Biochemist: A tyrosine sits amid the strands of this site, near a loop phenylalanine and several charged residues. The target is an AA1-like domain-containing protein from Pseudogymnoascus, and the binder is an antibody Fv.

Target: MNFLQPIFALLFSITFSHACLTLDGVYTVSGAHSNTISATLNDNGKVTCKFSGTIDQDHYFANCIPTFASYIHRDLTKLAYSNDGREYVIDVKATRDFNNFEIYDRLSARAFCE

Starting design: VH: EVQLVQSGAEVKKPGSSVKVSCKASGGSFNDYELSWVRQAPGQGLEWMGAIYLKTGQINYAQKFQGRVTITADESTSTAYMELSSLRSEDTAVYYCARTPSTDDLATYWGQGTLVTVSS VL: NFMLTQPHSVSESPGKTVTISCTRSSGSIGLAFVQWYQQRPGSAPTTVIYENSKRPSGVPDRFSGSIDSSSNSASLTISGLKTEDEADYYCQSTDFINKSWVFGGGTKLTVL

Structure prediction before any mutation:
């Protein structure tokens, strides 16, 4: 039981310590890019889905890697997330912010985070 | 106020095709989506497919894949649904429906188009 | 794919309250919004509830919608029933995996 055992145990600890699904992005409320969304879902350190484009056009569906799917509710308060047939409803938080050109909502969500 | 006006009733023979139109007025044509829904006599509502008018993206119900074609002409604010290889089971009222983006978000329905398929 | 199951018919007297259920067969009812449509005989459907519980302009407040996660269902509740409420009622939701609409089988409401 040499140096390999302690290193292996540490690597196991690192890989199991961060079970977390997060959404992070922006919905633009007003300005030249009004009604657009740009947001990503990160599942345990891997980007699995992206919301991009004009929300009016895309029916709130995400582009996801195979076996994943996501859908954000029109009122931006919840999202649906599917991982290989296992489906979840996740609360979405929107925080109003602005810059010199646009009013926007920062979108965030967290689930299964320890 | 959005209005959806559909083309008139049609009588068709088995094996032919039908093309139903849905003209929008009183609002923007390129709202969220326009769906086609049918209802056989005495039956419930059945979704056939939808088009996202601004991008032209289309989703078909699996049951109708290969027989239904949905198109739109933005210049005339008109959407179309064409159903081919008609059978007697395709006798139904065909509705267009859309969700406008600007006022309330309720779905608005056209008046319906009766298509009768008889031999 | 999932199904939305409604009772085939319900009946109740004028002035009373009726509730029409819409049960989702797989996946949570909360995965997508539920709409409710009213269809009077010989007429096109009209929306009475959208986004689970919201009423379009012109729909009376005696129409209400709700979600129950424990029974995995949506409900349309009509209070103060009037004879003009006699119609077929359909629930509808979104299958976000197949990017399609799913309708319930419809419920005939009789007002006696």
């Amino acid at each position: 039981m040499n140096f390999l055992q302690p290193i292996f145990a540490l690597l196991f600890s690192i890989t199991f310590s961060h079970a977390c699904l997060t959404l992070d992005g922006v919905y633009t409320v007003s300005g030249a890019h009004s009604n657009t969304i740009s947001a990503t879902l990160n599942d345990n350190g891997k980007v699995t889905c992206k919301f991009s484009g004009t929300i009016d056009q895309d029916h709130y569906f995400a582009n996801c890697i195979p076996t994943f799917a996501s859908y954000i509710h029109r009122d931006l308060t919840k999202l649906a997330y599917s991982n290989d047939g296992r489906e979840y409803v996740i609360d979405v938080k929107a925080t109003r912010d602005f810059n010199n050109f646009e009013i926007y909502d920062r979108l965030s969500a967290r689930a299964f985070c320890e | 106020e959005v209005q959806l006006v559909q083309s008139g009733a049609e009588v068709k023979k088995p094996g032919s095709s039908v093309k139903v139109s849905c003209k929008a007025s009183g609002g923007s044509f390129n709202d969220y989506e326009l769906s086609w829904v049918r209802q056989a006599p005495g039956q419930g509502l059945e979704w056939m497919g939808a088009i996202y008018l601004k991008t032209g993206q289309i989703n078909y119900a699996q049951k109708f894949q290969g027989r239904v074609t949905i198109t739109a002409d933005e210049s005339t604010s008109t959407a179309y649904m064409e159903l081919s290889s008609l059978r007697s089971e395709d006798t139904a009222v065909y509705y267009c429906a859309r969700t406008p983006s600007t006022d309330d978000l309720a779905t608005y329905w056209g008046q319906g188009t009766l298509v009768t398929v008889s031999s | 794919n999932f199904m939305l199951t409604q009772p085939h018919s319900v009946s109740e007297s004028p002035g009373k309250t009726v509730t029409i259920s819409c049960t989702r067969s797989s996946g949570s009812i909360g995965l997508a919004f539920v709409q409710w449509y009213q269809q009077r005989p010989g007429s096109a459907p009209t929306t009475v509830i959208y986004e689970n519980s919201k009423r379009p302009s012109g729909v009376p407040d005696r129409f209400s919608g709700s979600i129950d996660s424990s029974s995995n269902s949506a409900s349309l509740t009509i209070s103060g029933l009037k004879t003009e409420d006699e119609a077929d009622y359909y629930c509808q939701s979104t299958d976000f995996i197949n990017k399609s609409w799913v309708f319930g089988g419809g419920t005939k409401l009789t007002v006696l």

How do they meet?

Structural biologist: I'll prefix heavy-chain residues with H: and light-chain residues with L:, leaving target residues bare and numbering each chain sequentially. That tyrosine, Y71, lies against L:F96, while CDR-L1 meets the H73 loop and the heavy chain reaches H59 and R74. All structures and outcomes here come from computation, not experiment.

Biochemist: The first trial combines H:Q57→N, L:A32→N and L:K99→F. Does that impair binding?

Structural biologist: Yes, predicted binding is impaired. Originally H:Q57 has no steady contact, L:A32 grazes Y71 and H73, and L:K99 rests against F61. The variant has no reliable pose, so I can't describe new contacts or blame a single edit. We keep the starting design.

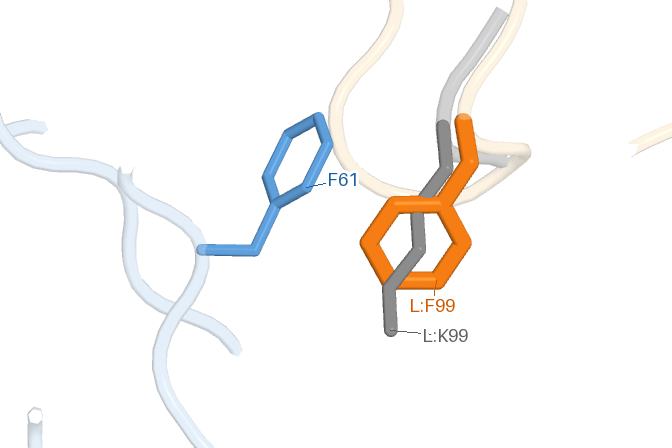
L:K99→F beside F61, overlaid on the earlier pose, with the old side chain gray, the new one orange and target residues blue. In every panel, a dashed line is a polar contact in that particular model; only those that persist from model to model count as bonds in the text.

Biochemist: What happens to affinity with L:K99→W alone?

Structural biologist: Predicted affinity falls, so lysine stays. Its contact with F61 probably uses the flexible hydrocarbon part of its side chain. A rigid indole may not fit there, though the variant can't be placed with confidence.

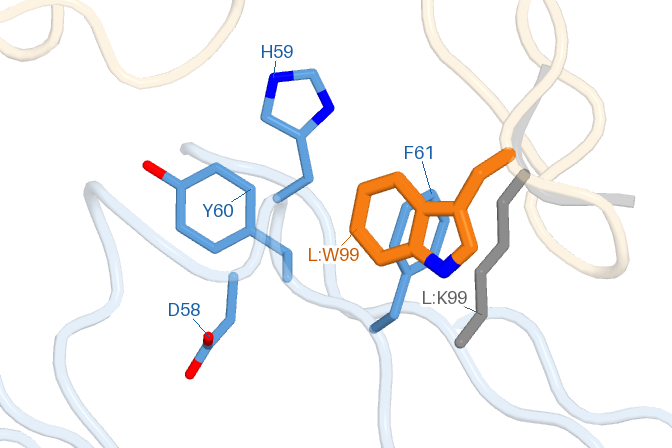
L:K99→W near D58, H59, Y60 and F61, overlaid on the earlier pose.

Biochemist: Could you check whether H:Y52→N, H:Q57→R and L:A32→R give the target a stronger partner?

Structural biologist: No, a weaker one is predicted, and none is kept. Beforehand, H:Y52 only brushes target Q57, H:Q57 has no steady partner, and L:A32 skims Y71 and H73. Arginine might crowd that last spot, but without a dependable pose the contacts don't settle it.

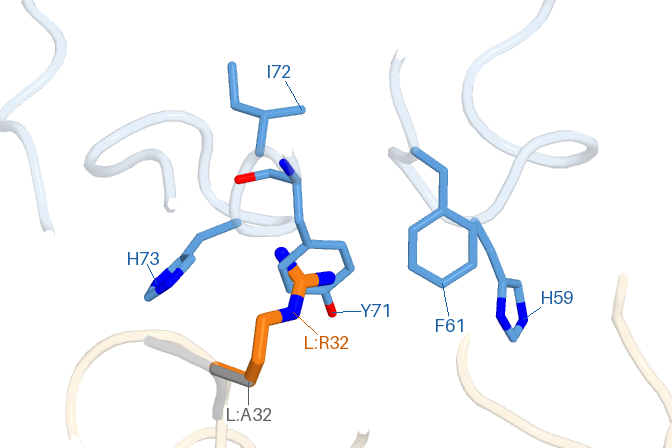
L:A32→R near F61, Y71 and H73, overlaid on the earlier pose.

Biochemist: Does H:E33→T impair binding?

Structural biologist: Yes, modelled binding suffers, so we retain the glutamate. From CDR-H1 it hydrogen-bonds to target H59 and lies against it. Threonine is shorter and uncharged and plausibly can't reach, although the variant's placement is uncertain.

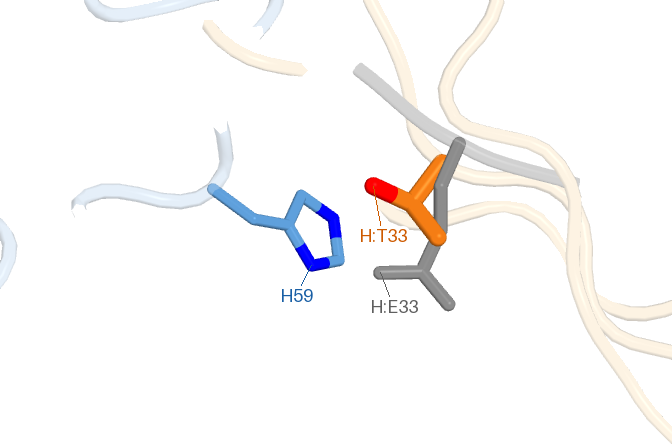
H:E33→T beside target H59, overlaid on the earlier pose.

Biochemist: What happens to affinity with H:L105→K, L:G27→Y and L:A32→V?

Structural biologist: Computed affinity falls, leaving the start as the best design so far. There, H:L105 leans on R74, L:G27 grazes E87, and L:A32 brushes Y71 and H73. Lysine could repel R74, and the other edits add bulk, but no trustworthy pose emerges to separate these possibilities.

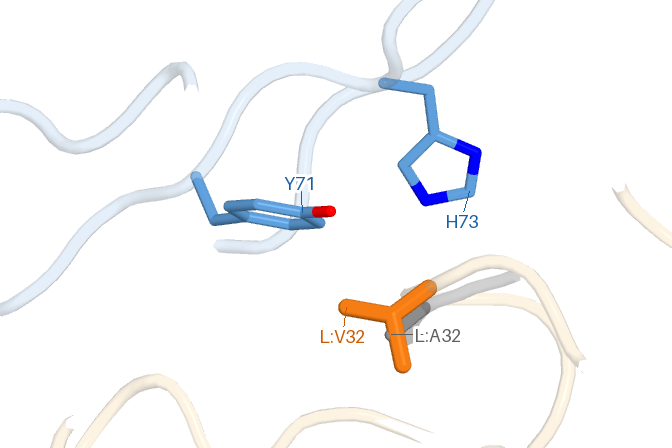
L:A32→V near Y71 and H73, overlaid on the earlier pose.

Biochemist: Does H:S101→R make a stronger partner?

Structural biologist: Yes, a stronger one is predicted, and we carry it forward. This CDR-H3 serine hardly reaches D56 and R74, whereas arginine settles against N35 and D56. H:Y52 also gains packing with target Q57 and D58, while H:L105 loses R74. Fuller contact with the acidic loop probably helps, though no salt bridge appears.

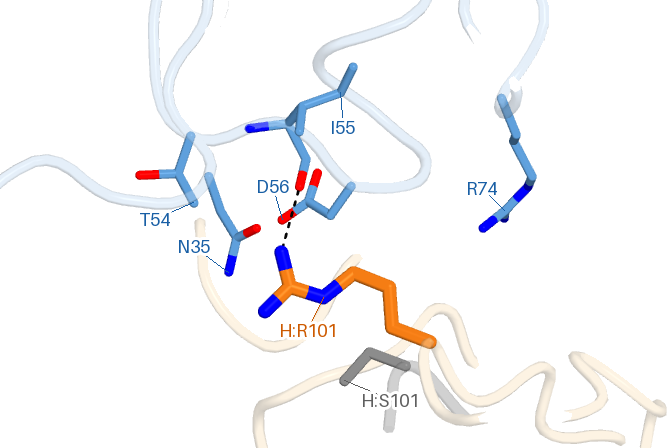
H:S101→R among N35, T54, I55, D56 and R74.

Biochemist: Does adding L:G30→E impair binding?

Structural biologist: No, it improves predicted binding and is kept. In the best design so far, the glycine only skims H73 and V89. Glutamate lies against V89 and regains the backbone hydrogen bond to H73 seen at the start, and H:L105 returns to R74. A side chain here may steady CDR-L1.

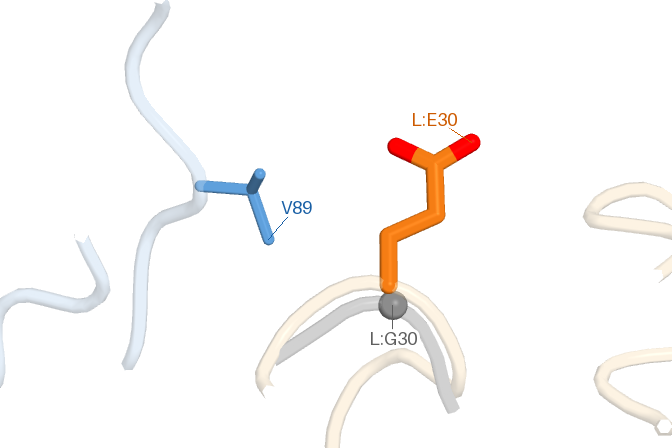
L:G30→E beside V89.

Biochemist: What happens to affinity with L:I97→V?

Structural biologist: Predicted affinity holds about steady, and isoleucine stays. It sits against S82 and E87, while valine, a carbon shorter, only grazes those and A69. That extra packing seems to contribute little.

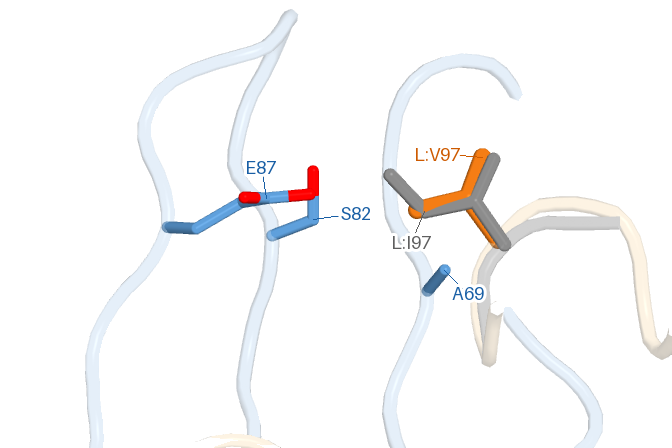
L:I97→V near A69, S82 and E87.

Biochemist: Could you check whether H:K54→R, L:L31→S and L:T94→L make a stronger partner?

Structural biologist: Yes, the prediction is a stronger partner, so all are kept. Where lysine scarcely met D56, H:R54 forms a salt bridge with it and contacts T54. L:S31 gives up leucine's packing with A80, E87 and V89 but preserves the backbone bond to H73. L:L94 keeps threonine's contact with F61 and adds Y71, a hydrophobic match for those rings.

Elsewhere, salt bridges join L:R24 to E87 and L:E30 to K78, while L:F96 loses F61. No edit can take the credit alone.

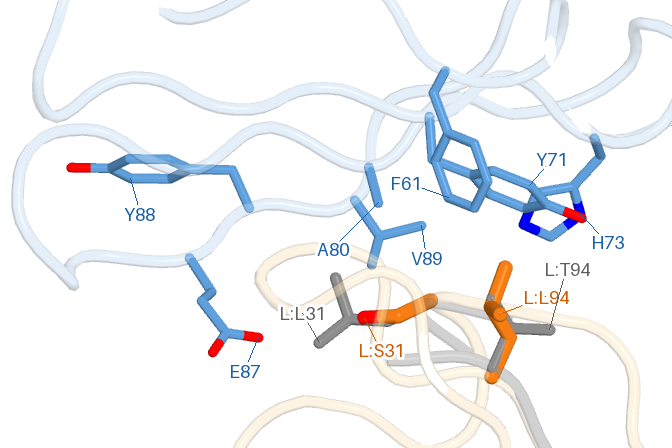
L:L31→S and L:T94→L with F61, Y71, H73, A80, E87 and V89.

Biochemist: Do H:N59→H, L:E30→S and L:F96→I impair binding?

Structural biologist: Yes, predicted binding is severely impaired, and we drop them. L:F96 spreads across A69, S70, Y71, A80, Y81, S82 and E87; isoleucine covers only A69, Y71 and A80. L:S30 holds H73 and V89 but loses the K78 salt bridge. H:H59 brushes D58, where asparagine had no steady contact.

L:I97 also loses E87, and new hydrogen bonds, from H:R101 to the I55 backbone and L:S31 to E87, don't compensate. I suspect the missing ring, the missing charge, or both.

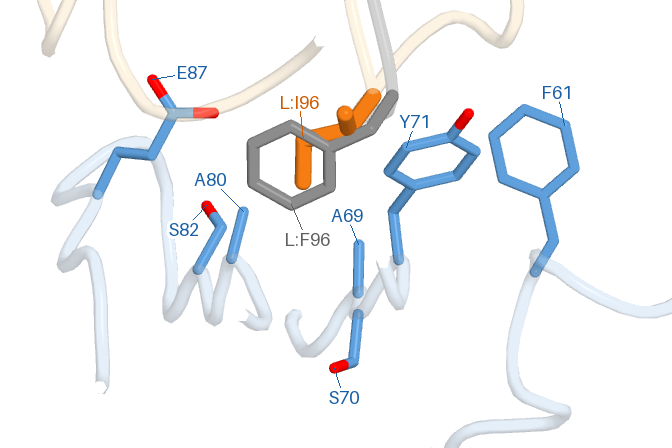
L:F96→I with A69, S70, Y71, A80, S82 and E87.

Biochemist: What happens to affinity with L:F33→H, L:I97→F and L:K99→M?

Structural biologist: Computed affinity falls sharply, so none stays. Beforehand, L:F33 rests on H73 and D75, L:I97 on S82 and E87, and L:K99 on F61. Histidine's polarity, phenylalanine's bulk or the lost charge could each matter, but the new pose is too uncertain to tell.

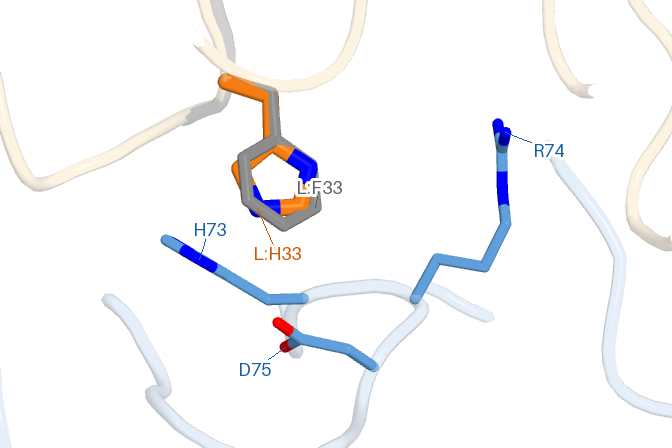
L:F33→H near H73, R74 and D75, overlaid on the earlier pose.

Biochemist: Do H:Y52→F, H:Q57→T and H:R101→T give a stronger partner than the best design so far?

Structural biologist: Yes, a stronger one is expected, and they carry forward. H:Y52 lay against D56 and D58; phenylalanine lies against target Q57 and D58. H:T57 packs and hydrogen-bonds with D58, which glutamine only grazed. H:T101 sits against D56, whereas arginine by now only brushed N35 and D56. Short polar side chains may fit this loop more snugly, but the gain belongs to the set.

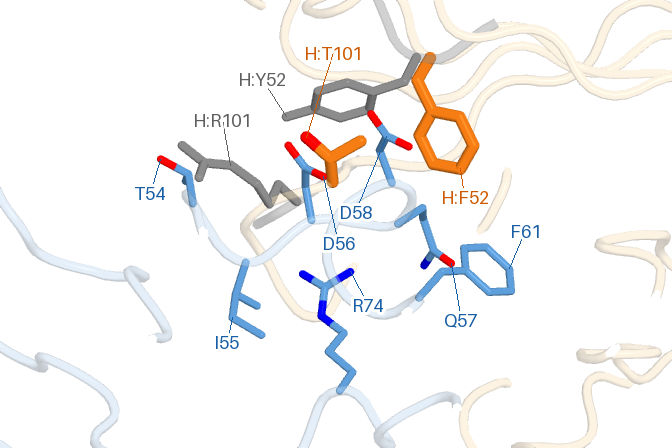
H:R101→T and H:Y52→F with target D56, Q57, D58 and R74.

Biochemist: Do H:D104→P, L:A32→G and L:L94→I impair binding?

Structural biologist: Yes, modelled binding is far weaker, and they are dropped. H:D104 grazed R74, L:A32 grazed Y71 and H73, and L:L94 pressed against F61 and Y71; none of the replacements holds a steady contact. The pose shifts, H:F52 leaves target Q57, and H:T55 and H:T57 lose their hydrogen bonds to D58. Proline and glycine alter backbone flexibility, and isoleucine branches nearer the backbone, so any might reshape a loop.

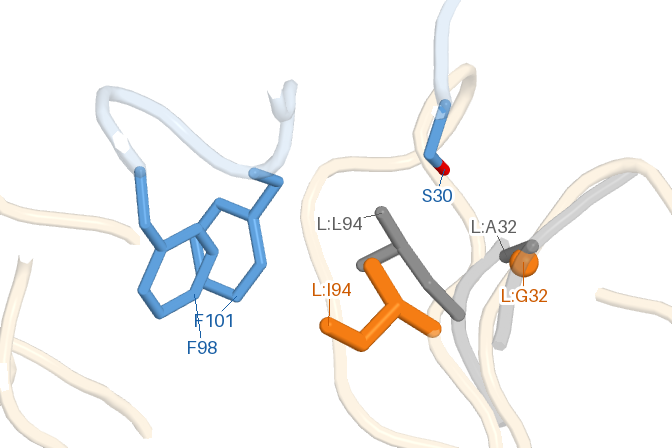
L:L94→I and L:A32→G with target S30, F98 and F101, the old binder overlaid on the new pose.

Biochemist: What happens to affinity with L:A32→L, L:F96→L and L:K99→L?

Structural biologist: Predicted affinity falls steeply, and none is kept. Leucine replaces a small residue beside Y71 and H73, the ring spanning the strands, and the lysine on F61. Crowding and lost packing are plausible, but there is no reliable pose to confirm either.

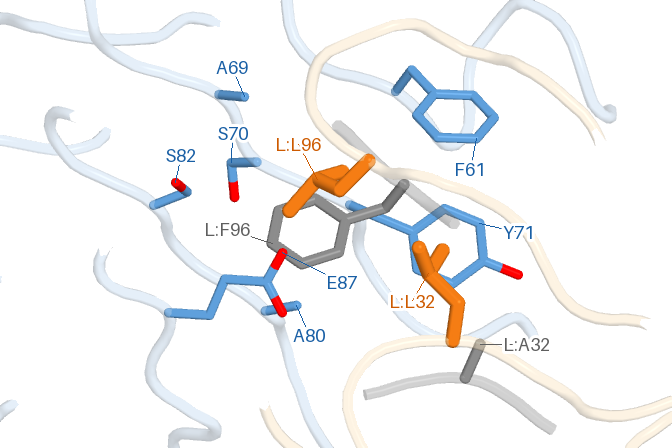
L:F96→L and L:A32→L with F61, A69, Y71, A80 and S82.

Biochemist: Which design ranks highest overall?

Structural biologist: The one carrying H:Y52→F, H:K54→R, H:Q57→T, H:S101→T, L:G30→E, L:L31→S and L:T94→L. It ranks far above the start, with a confidently predicted interface.

Its sequence: VH: EVQLVQSGAEVKKPGSSVKVSCKASGGSFNDYELSWVRQAPGQGLEWMGAIFLRTGTINYAQKFQGRVTITADESTSTAYMELSSLRSEDTAVYYCARTPTTDDLATYWGQGTLVTVSS VL: NFMLTQPHSVSESPGKTVTISCTRSSGSIESAFVQWYQQRPGSAPTTVIYENSKRPSGVPDRFSGSIDSSSNSASLTISGLKTEDEADYYCQSLDFINKSWVFGGGTKLTVL

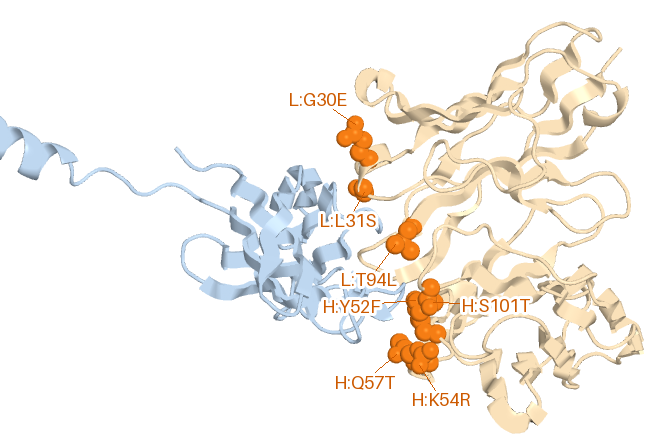
The whole final complex, target pale blue and binder pale orange, with side chains that differ from the start as orange spheres.

Biochemist: So what does this target want from a binder?

Structural biologist: Over the strands and F61, the predictions favor a broad aromatic ring at L:F96, hydrophobic reach at L:L94 and a long, flexible side chain at L:K99. Around H73 and R74, they favor packing from L:F33 and backbone hydrogen bonds from CDR-L1 and CDR-H3. Complementary charges surround these contacts: L:R24 with E87, L:E30 with K78 and L:E51 with R74.

Along the acidic loop, they favor packing from H:E33, H:F52 and H:T101, with small hydroxyl side chains at H:T55 and H:T57 bonding to D58.

The clearest things to avoid are L:K99→W and H:E33→T, each unfavorable alone, whereas L:I97 tolerates valine. Replacing L:A32 or L:F96 also looks risky: every such variant ranks lower, though always with other edits present.